The target is RecO, a DNA repair protein from Aerococcaceae, and the sequence here may cover just one domain. The site runs along a helical stretch near its C-terminus and extends onto a neighbouring helix and some strands.

Target sequence: MNERFEGIVLFQRKHREHDALVKIFTEDYGTKMFFVRGLQKPNHRLTSQLIPLTVNHYIGNINEEGLSFLKEANTIEIHRKIQTDYMKQAYSSYVTQLVDAAINDNTPDQALYEMLKKALELMNSDVSYEAITISMEIKLLRYFGFDIHFDRCRICGTTVQPFDFSIKLQGVLCQKHFHEDPFRMHIAPKAMFIASRLDLASLHQINSIQVSQETIQELRRLMDEIYKEFVGINLKSKSYLNILDTLSASMQDIIRKRHKSD

Starting minibinder, 90 residues: GLPQAQLDVISLLDQLMKHVERLVVIYALRGPNPPPKKAQEMKDLTNSAIAVLDIIINDYEPYKDEDPTIGKAIEKSKKSKRELQDLAAQ

Co-folded model of the target and the binder:
């Protein structure tokens, strides 16, 4: 008897001459790897519902471990804005890879599924894909085993700003406790404030948080250091994204210099 | 002169970003073992990106002290070239 389920396509990869392995984060069964015979051939009947970053309804055989199989599929959401914008694709792909890295295969997690689904919905809108990515990075730290509270001081628990971040103490320091780490990061107080709001807010509330590009750059510096020092994963997609950010900032600096000279 | 050099570097950075954007998408969707046509596309994009980086690094050196933002772009381009070479070697 076939199971009926919703899922988000994470990626495809080549398998043999004509086939593919498709990883899908399913609402009910966790991440599952599906063998799809003939998918690399033109006009395969499931092609549309196996495009990465799409949400679909499937009918198929779910195996507890190993490869699963698909029988039928129907589109739920294609994410047209993601599919037609390389930057949205790049950031969405990084977020899905980070989610995939955060959990074990075949492990149901409906809350994380809904979080990823919401993140992609926001990516498919006018919400800043950079802000969505930072919010996801904050929320995923617990899945990597790090319980970091951005809304309060690690030492005394105060919620009174300004804050800074300490890699050594794995948390936020309030001004009274800056001395506890002389090598604290010196993150701009505005960025630490936004990090605290992103930590407390669900993704449903992210539209209400206004973030300048300067603040985004500071948040990226914070999160990149946290992931480097605590989590230790090195996703190639993140490395390429960091190159893009560096080049974009360089271009904008020259543009601003020209306008000031005019 | 300097105004044309600024426009040149902006244009080169824009071209470079388009190459890297495509690289991110191919890698993220296909992983380390892409089909041969995608693997060749990644190689071609990487080589093109490095070529553009070399133009920025070498041809705009005379302007680095005249415009600190060009000087910074040159230094960031050197770092990005090393990173792309490292990513390609993996």

Every structure and binding effect below comes from computational prediction, with nothing measured. Each mutant is built on, and compared with, the best design so far, which I call the incumbent.

K37D changes a lysine on binder helix 2 that has no consistent partner on the target. Per the model, binding moves neither up nor down. The aspartate finds no partner either, which probably explains why reversing the charge matters so little.

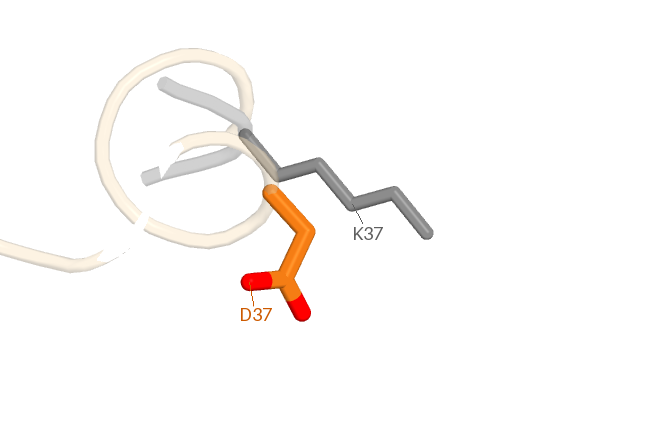
K37D, with the old side chain gray and the new one orange; target residues, blue in close-ups, are too distant to appear here. Dashes in these pictures mark polar contacts in a single prediction; only those that persist from model to model count as bonds in the text.

Q6W/I10D alters helix 1, where Gln6 touches the target's Ile254 and hydrogen bonds to its Arg258, while Ile10 sits against its Met251, Ile254 and Ile255. Predicted binding suffers badly. The binder cannot be placed reliably, so there are no new contacts to interpret.

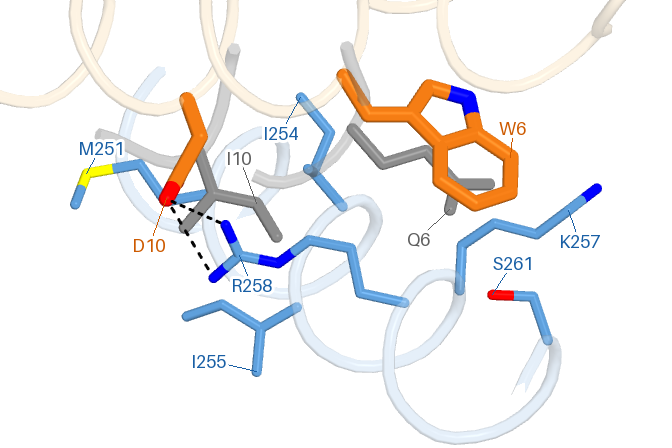
Q6W/I10D, with target Met251, Ile254, Ile255 and Arg258.

I10D alone replaces that same isoleucine and keeps Gln6. This mutant is a far weaker predicted binder than the incumbent. Asp10 only grazes target Ile255, and the binder shifts, losing its hydrogen bonds to target Arg258. This substitution is thus damaging by itself, probably because it puts a charge against a hydrophobic patch.

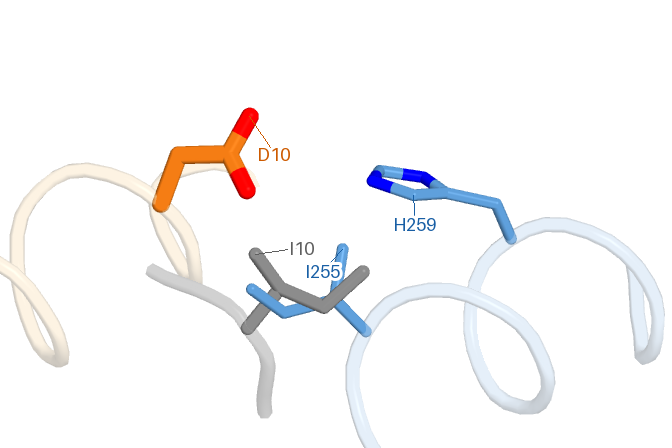
I10D, with the old binder overlaid on the new pose, and target Ile255 and His259.

L23Y/I70R replaces Leu23, which rests on target Tyr240, and Ile70 of helix 3, which just reaches target Ile254. Modelled binding drops sharply, and no dependable pose emerges. Crowding by the tyrosine or disruption of the binder's own packing by the arginine is plausible, but the two cannot be separated.

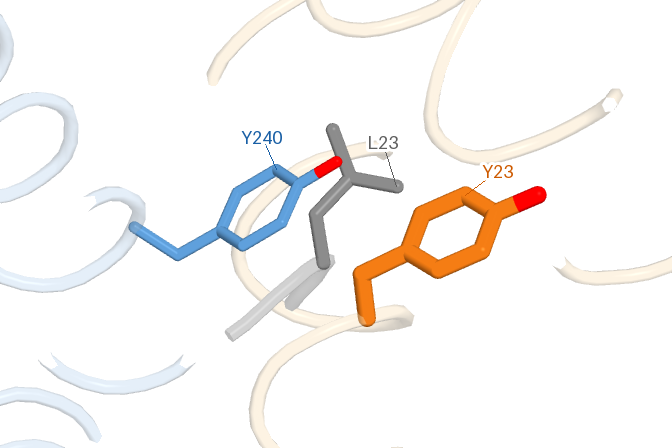
L23Y, with target Tyr240.

D67A removes a binder loop aspartate that forms a salt bridge with target Lys257. Here predicted binding suffers. Alanine makes no lasting contact, suggesting that a side chain able to reach the lysine is useful.

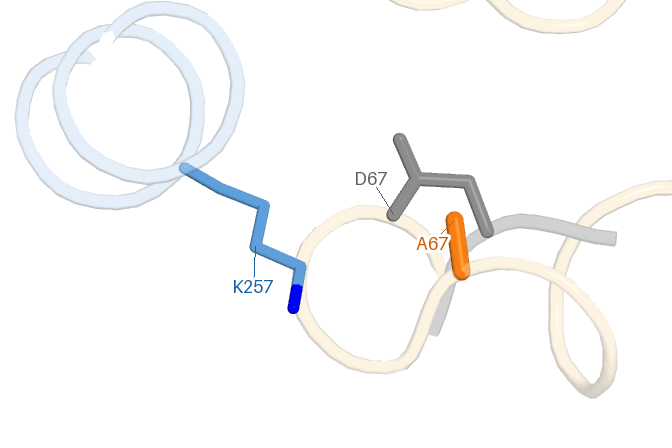
D67A, with target Lys257.

Y27A/R30F changes the far end of helix 1, where Tyr27 lies against target Lys236 and Ser237, and Arg30 brushes target Gln12 and Arg13. The mutant is a much stronger predicted binder and becomes the incumbent. Ala27 keeps the tyrosine's partners, adds target Tyr240 and makes a backbone hydrogen bond to target Gln97, while Phe30 remains marginal. Binder Ala28 and Met42 also gain contacts. My reading is that a smaller residue 27 lets the helix settle closer, though neither substitution is tested alone.

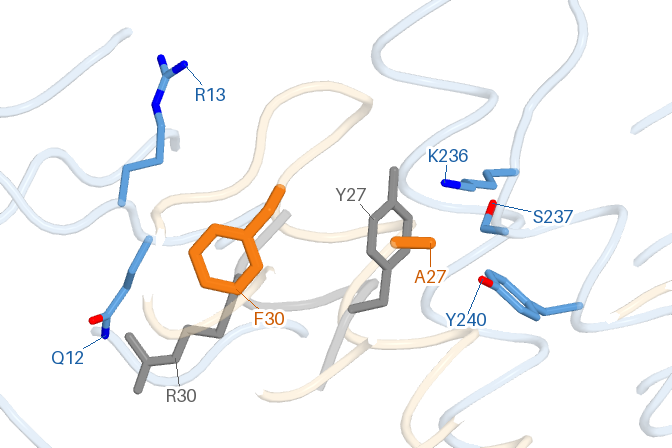
Y27A/R30F, with target Gln12, Arg13, Lys236, Ser237 and Tyr240.

V20F/V24I enlarges two helix 1 valines. Val20 meets the target's Tyr240, Ile243 and Leu244, and Val24 its Ala90, Ser237, Tyr240 and Leu241. Per the model, binding moves downward. Phe20 adds target Leu247 and Ile24 adds target Leu244, but binder Met17 and Leu84 lose their contacts with target Leu244 and Ile243, respectively. Extra bulk seems to displace existing packing.

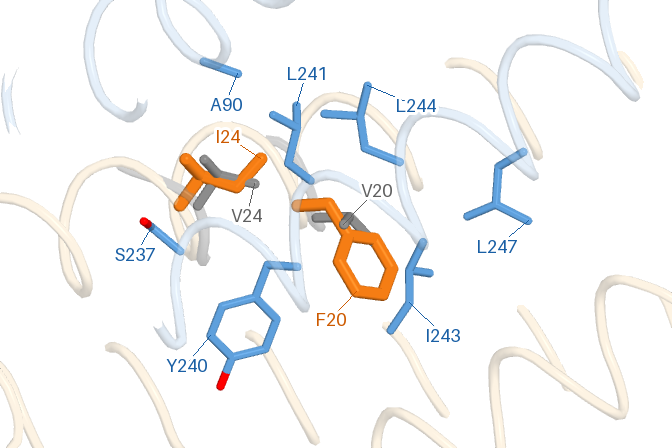
V20F/V24I, with target Ala90, Tyr240, Ile243, Leu244 and Leu247.

L29M swaps a binder leucine lying against target Phe11 and Pro52. Predicted binding is essentially unaffected, and leucine stays. Methionine only skims target Phe11 and Gln12, so the leucine's packing probably contributes little.

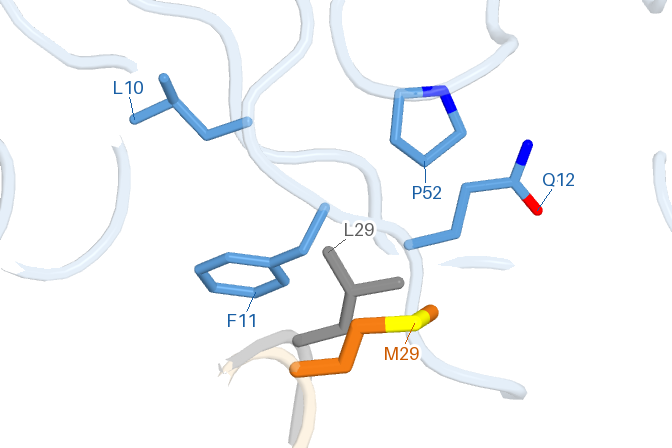
L29M, with target Leu10, Phe11, Gln12 and Pro52.

E21I/L29R replaces that leucine along with Glu21, which touches target Tyr86 and Leu244. This mutant is a stronger binder in the model, and both substitutions carry forward. Each new residue keeps the old partners, and Arg29 adds a backbone hydrogen bond with target Arg13. The gain could reflect that bond, the removal of a charge from hydrophobic surroundings, or both.

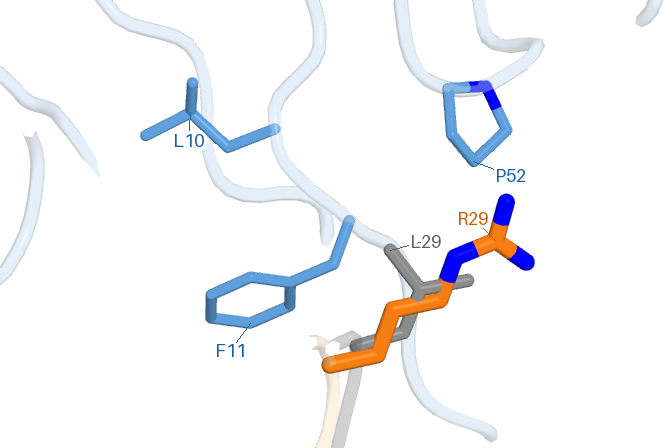
L29R, with target Leu10, Phe11 and Pro52.

V25T/A28V alters Val25, in glancing contact with target Gln89 and Ser93, and Ala28, which sits on target Ser93 and Gln97. Computed binding goes down. Thr25 holds no contact, Val28 keeps the alanine's partners, and binder Val24 and Arg29 lose some packing. Valine may wedge the helix outward, although threonine, more polar and a poor helix former, could also be responsible.

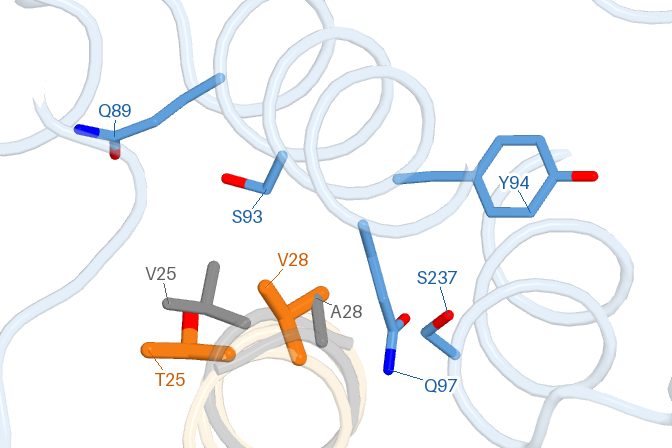
V25T/A28V, with target Gln89, Ser93 and Gln97.

I21A trims the binder isoleucine facing target Tyr86 and Leu244. Predicted binding improves, making this the incumbent. Alanine still touches both, and binder Asp14, Met17 and Lys18 now engage that tyrosine, Asp14 through a hydrogen bond. A small side chain apparently lets this stretch of helix approach more closely, outweighing the lost hydrogen bond between binder Ala27 and target Gln97.

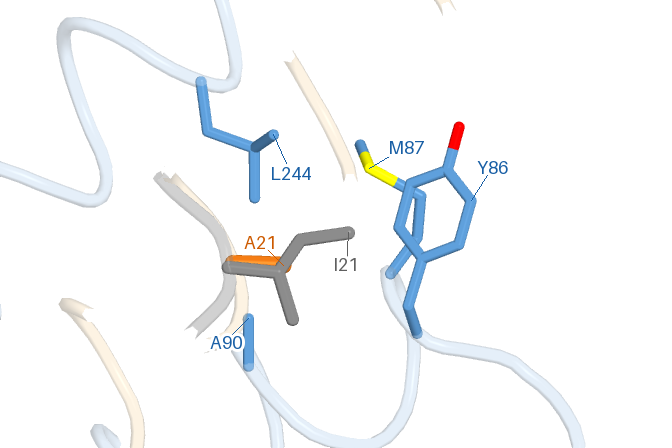
I21A, with target Tyr86, Met87, Ala90 and Leu244.

L7D/E83W changes Leu7, which leans on target Arg258, and Glu83 of helix 3, which leans on target Ile243. The model rates it an equivalent binder, so the incumbent stays. Asp7 forms a salt bridge with the arginine while binder Gln6 loses its hydrogen bond to it, possibly an even trade. Trp83 finds no additional partner despite its size.

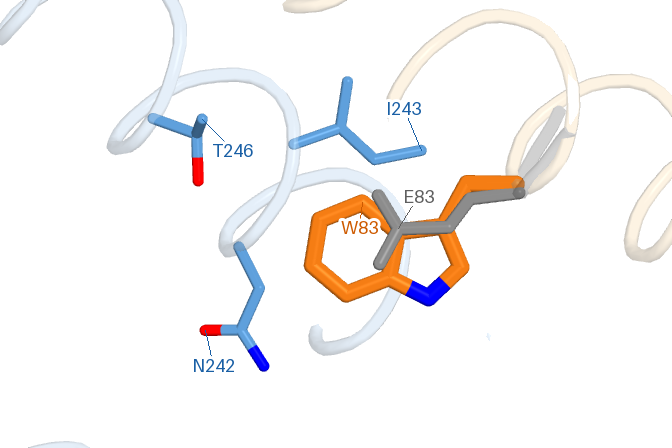
E83W, with target Asn242, Ile243 and Thr246.

R29H/T69Y replaces Arg29, which touches target Phe11 and Pro52 and hydrogen bonds with target Arg13 and Gln89, and Thr69, which contacts target Asp253 and Ile254. Modelled binding holds level, and neither is kept. His29 retains all but the Gln89 bond, and Tyr69 also reaches target Lys257. Both positions look tolerant, unless opposing effects cancel.

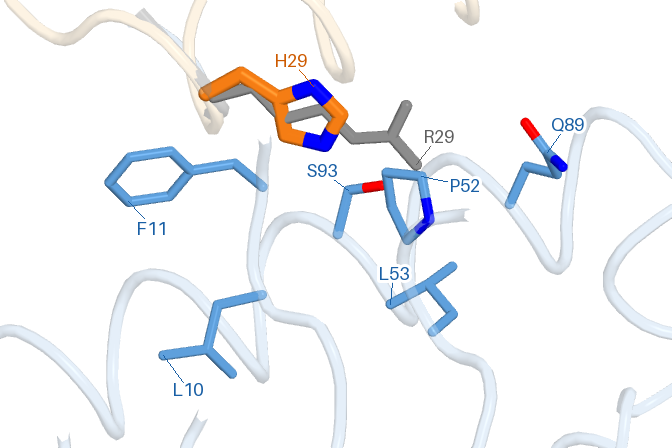
R29H, with target Phe11, Pro52 and Gln89.

V20K/V24M returns to the binder valines that cover the target surface around Ala90, Tyr240 and Leu244. Predicted binding suffers heavily. Met24 keeps the valine's partners, but Lys20 leaves target Tyr240 and Ile243, forming a hydrogen bond to target Tyr91 and a salt bridge with target Asp245. Binder Leu16, Met17 and Ala21 all lose some packing. The polar bonds probably cannot repay the cost of burying a charge and disturbing the hydrophobic face, though methionine's length may contribute.

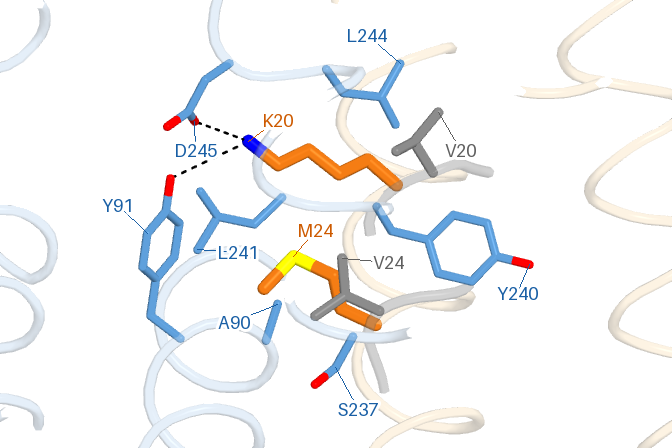
V20K/V24M, with target Ala90, Tyr91, Tyr240, Leu244 and Asp245.

L13F/K18F puts rings in place of Leu13, which contacts target Ser250 and Met251, and Lys18, which contacts target Tyr86. The mutant is predicted to bind about as well as the incumbent and is not adopted. Those contacts persist and Phe13 adds target Leu247, while binder Val20 loses target Tyr240. There seems to be room for bulk here, but little reward.

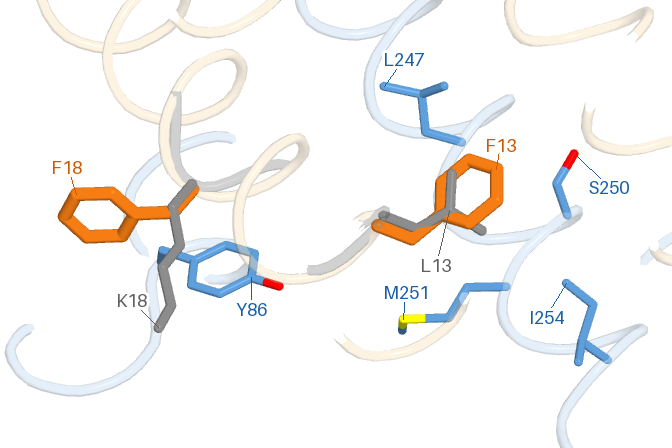
L13F/K18F, with target Tyr86, Leu247, Ser250 and Met251.

A21K/V24I enlarges Ala21, next to target Tyr86 and Leu244, and Val24, next to target Ala90, Ser237, Tyr240 and Leu241. Per the model, binding falls steeply. Lys21 adds target Met87 and Ile24 trades target Ser237 for Leu244, while binder Asp14 loses its hydrogen bond to target Tyr86 and Met17 its packing there. Lysine plausibly undoes the close approach that alanine allows, but V24I appears in both this and an earlier weakened mutant and may share the blame.

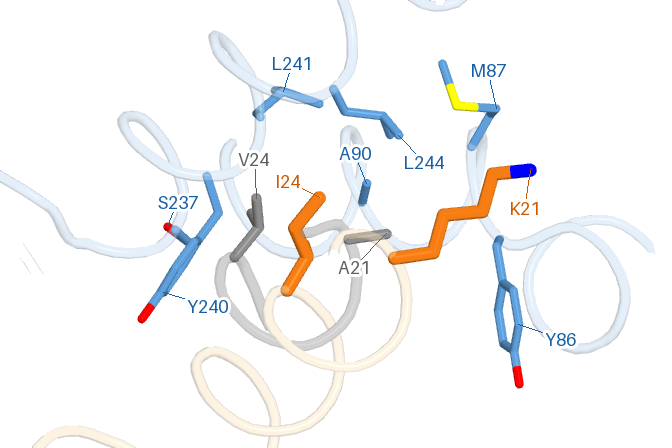
A21K/V24I, with target Tyr86, Met87, Ala90, Tyr240 and Leu244.

L16G removes a binder side chain resting on target Leu247. Predicted binding is about unchanged, and the incumbent stands. Glycine hardly reaches that leucine, but binder Leu13 and Leu53 now contact it, which may compensate.

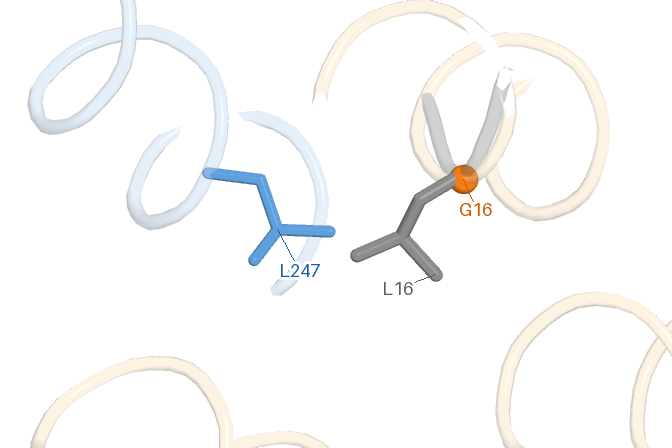
L16G, with target Leu247.

The best design overall is the one obtained with I21A. It carries E21A/Y27A/L29R/R30F relative to the start and is predicted to bind far better, with a confidently modelled interface.

Final sequence: GLPQAQLDVISLLDQLMKHVARLVVIAARFGPNPPPKKAQEMKDLTNSAIAVLDIIINDYEPYKDEDPTIGKAIEKSKKSKRELQDLAAQ

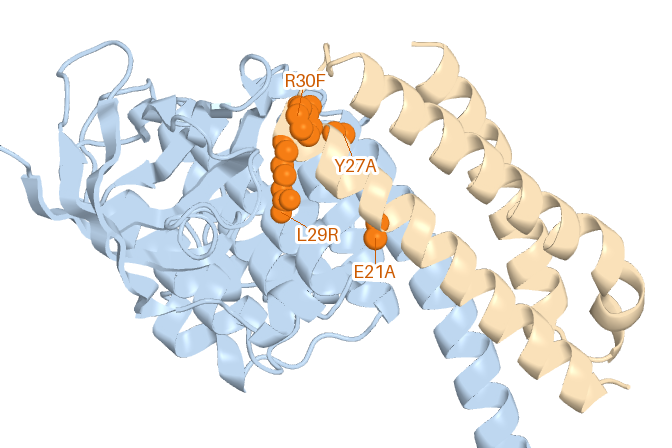
The final complex, with the target pale blue, the binder pale orange and side chains that differ from the start as orange spheres.

For this target, the predictions favor a long helix presenting a hydrophobic stripe: binder Ile10 against the target's Met251, Ile254 and Ile255, then Met17, Val20 and Val24 over the surface around its Tyr240 and Leu244. Binder Leu84 and Leu87 back this up from helix 3. Alanine is the preferred residue tried at binder position 21, and paired substitutions suggest keeping alanine at 27 and 28 and valine at 20 and 24. At the rim, keep binder Asp67 near target Lys257, whereas binder positions 7, 13, 16, 18, 29, 37, 69 and 83 look more forgiving.

Avoid aspartate at binder position 10 and, on the evidence of double mutants, lysine at 20 or 21 and extra bulk where helix 1 lies closest to the target. In these models, a side chain that gains contacts of its own can still weaken binding when its neighbours lose theirs.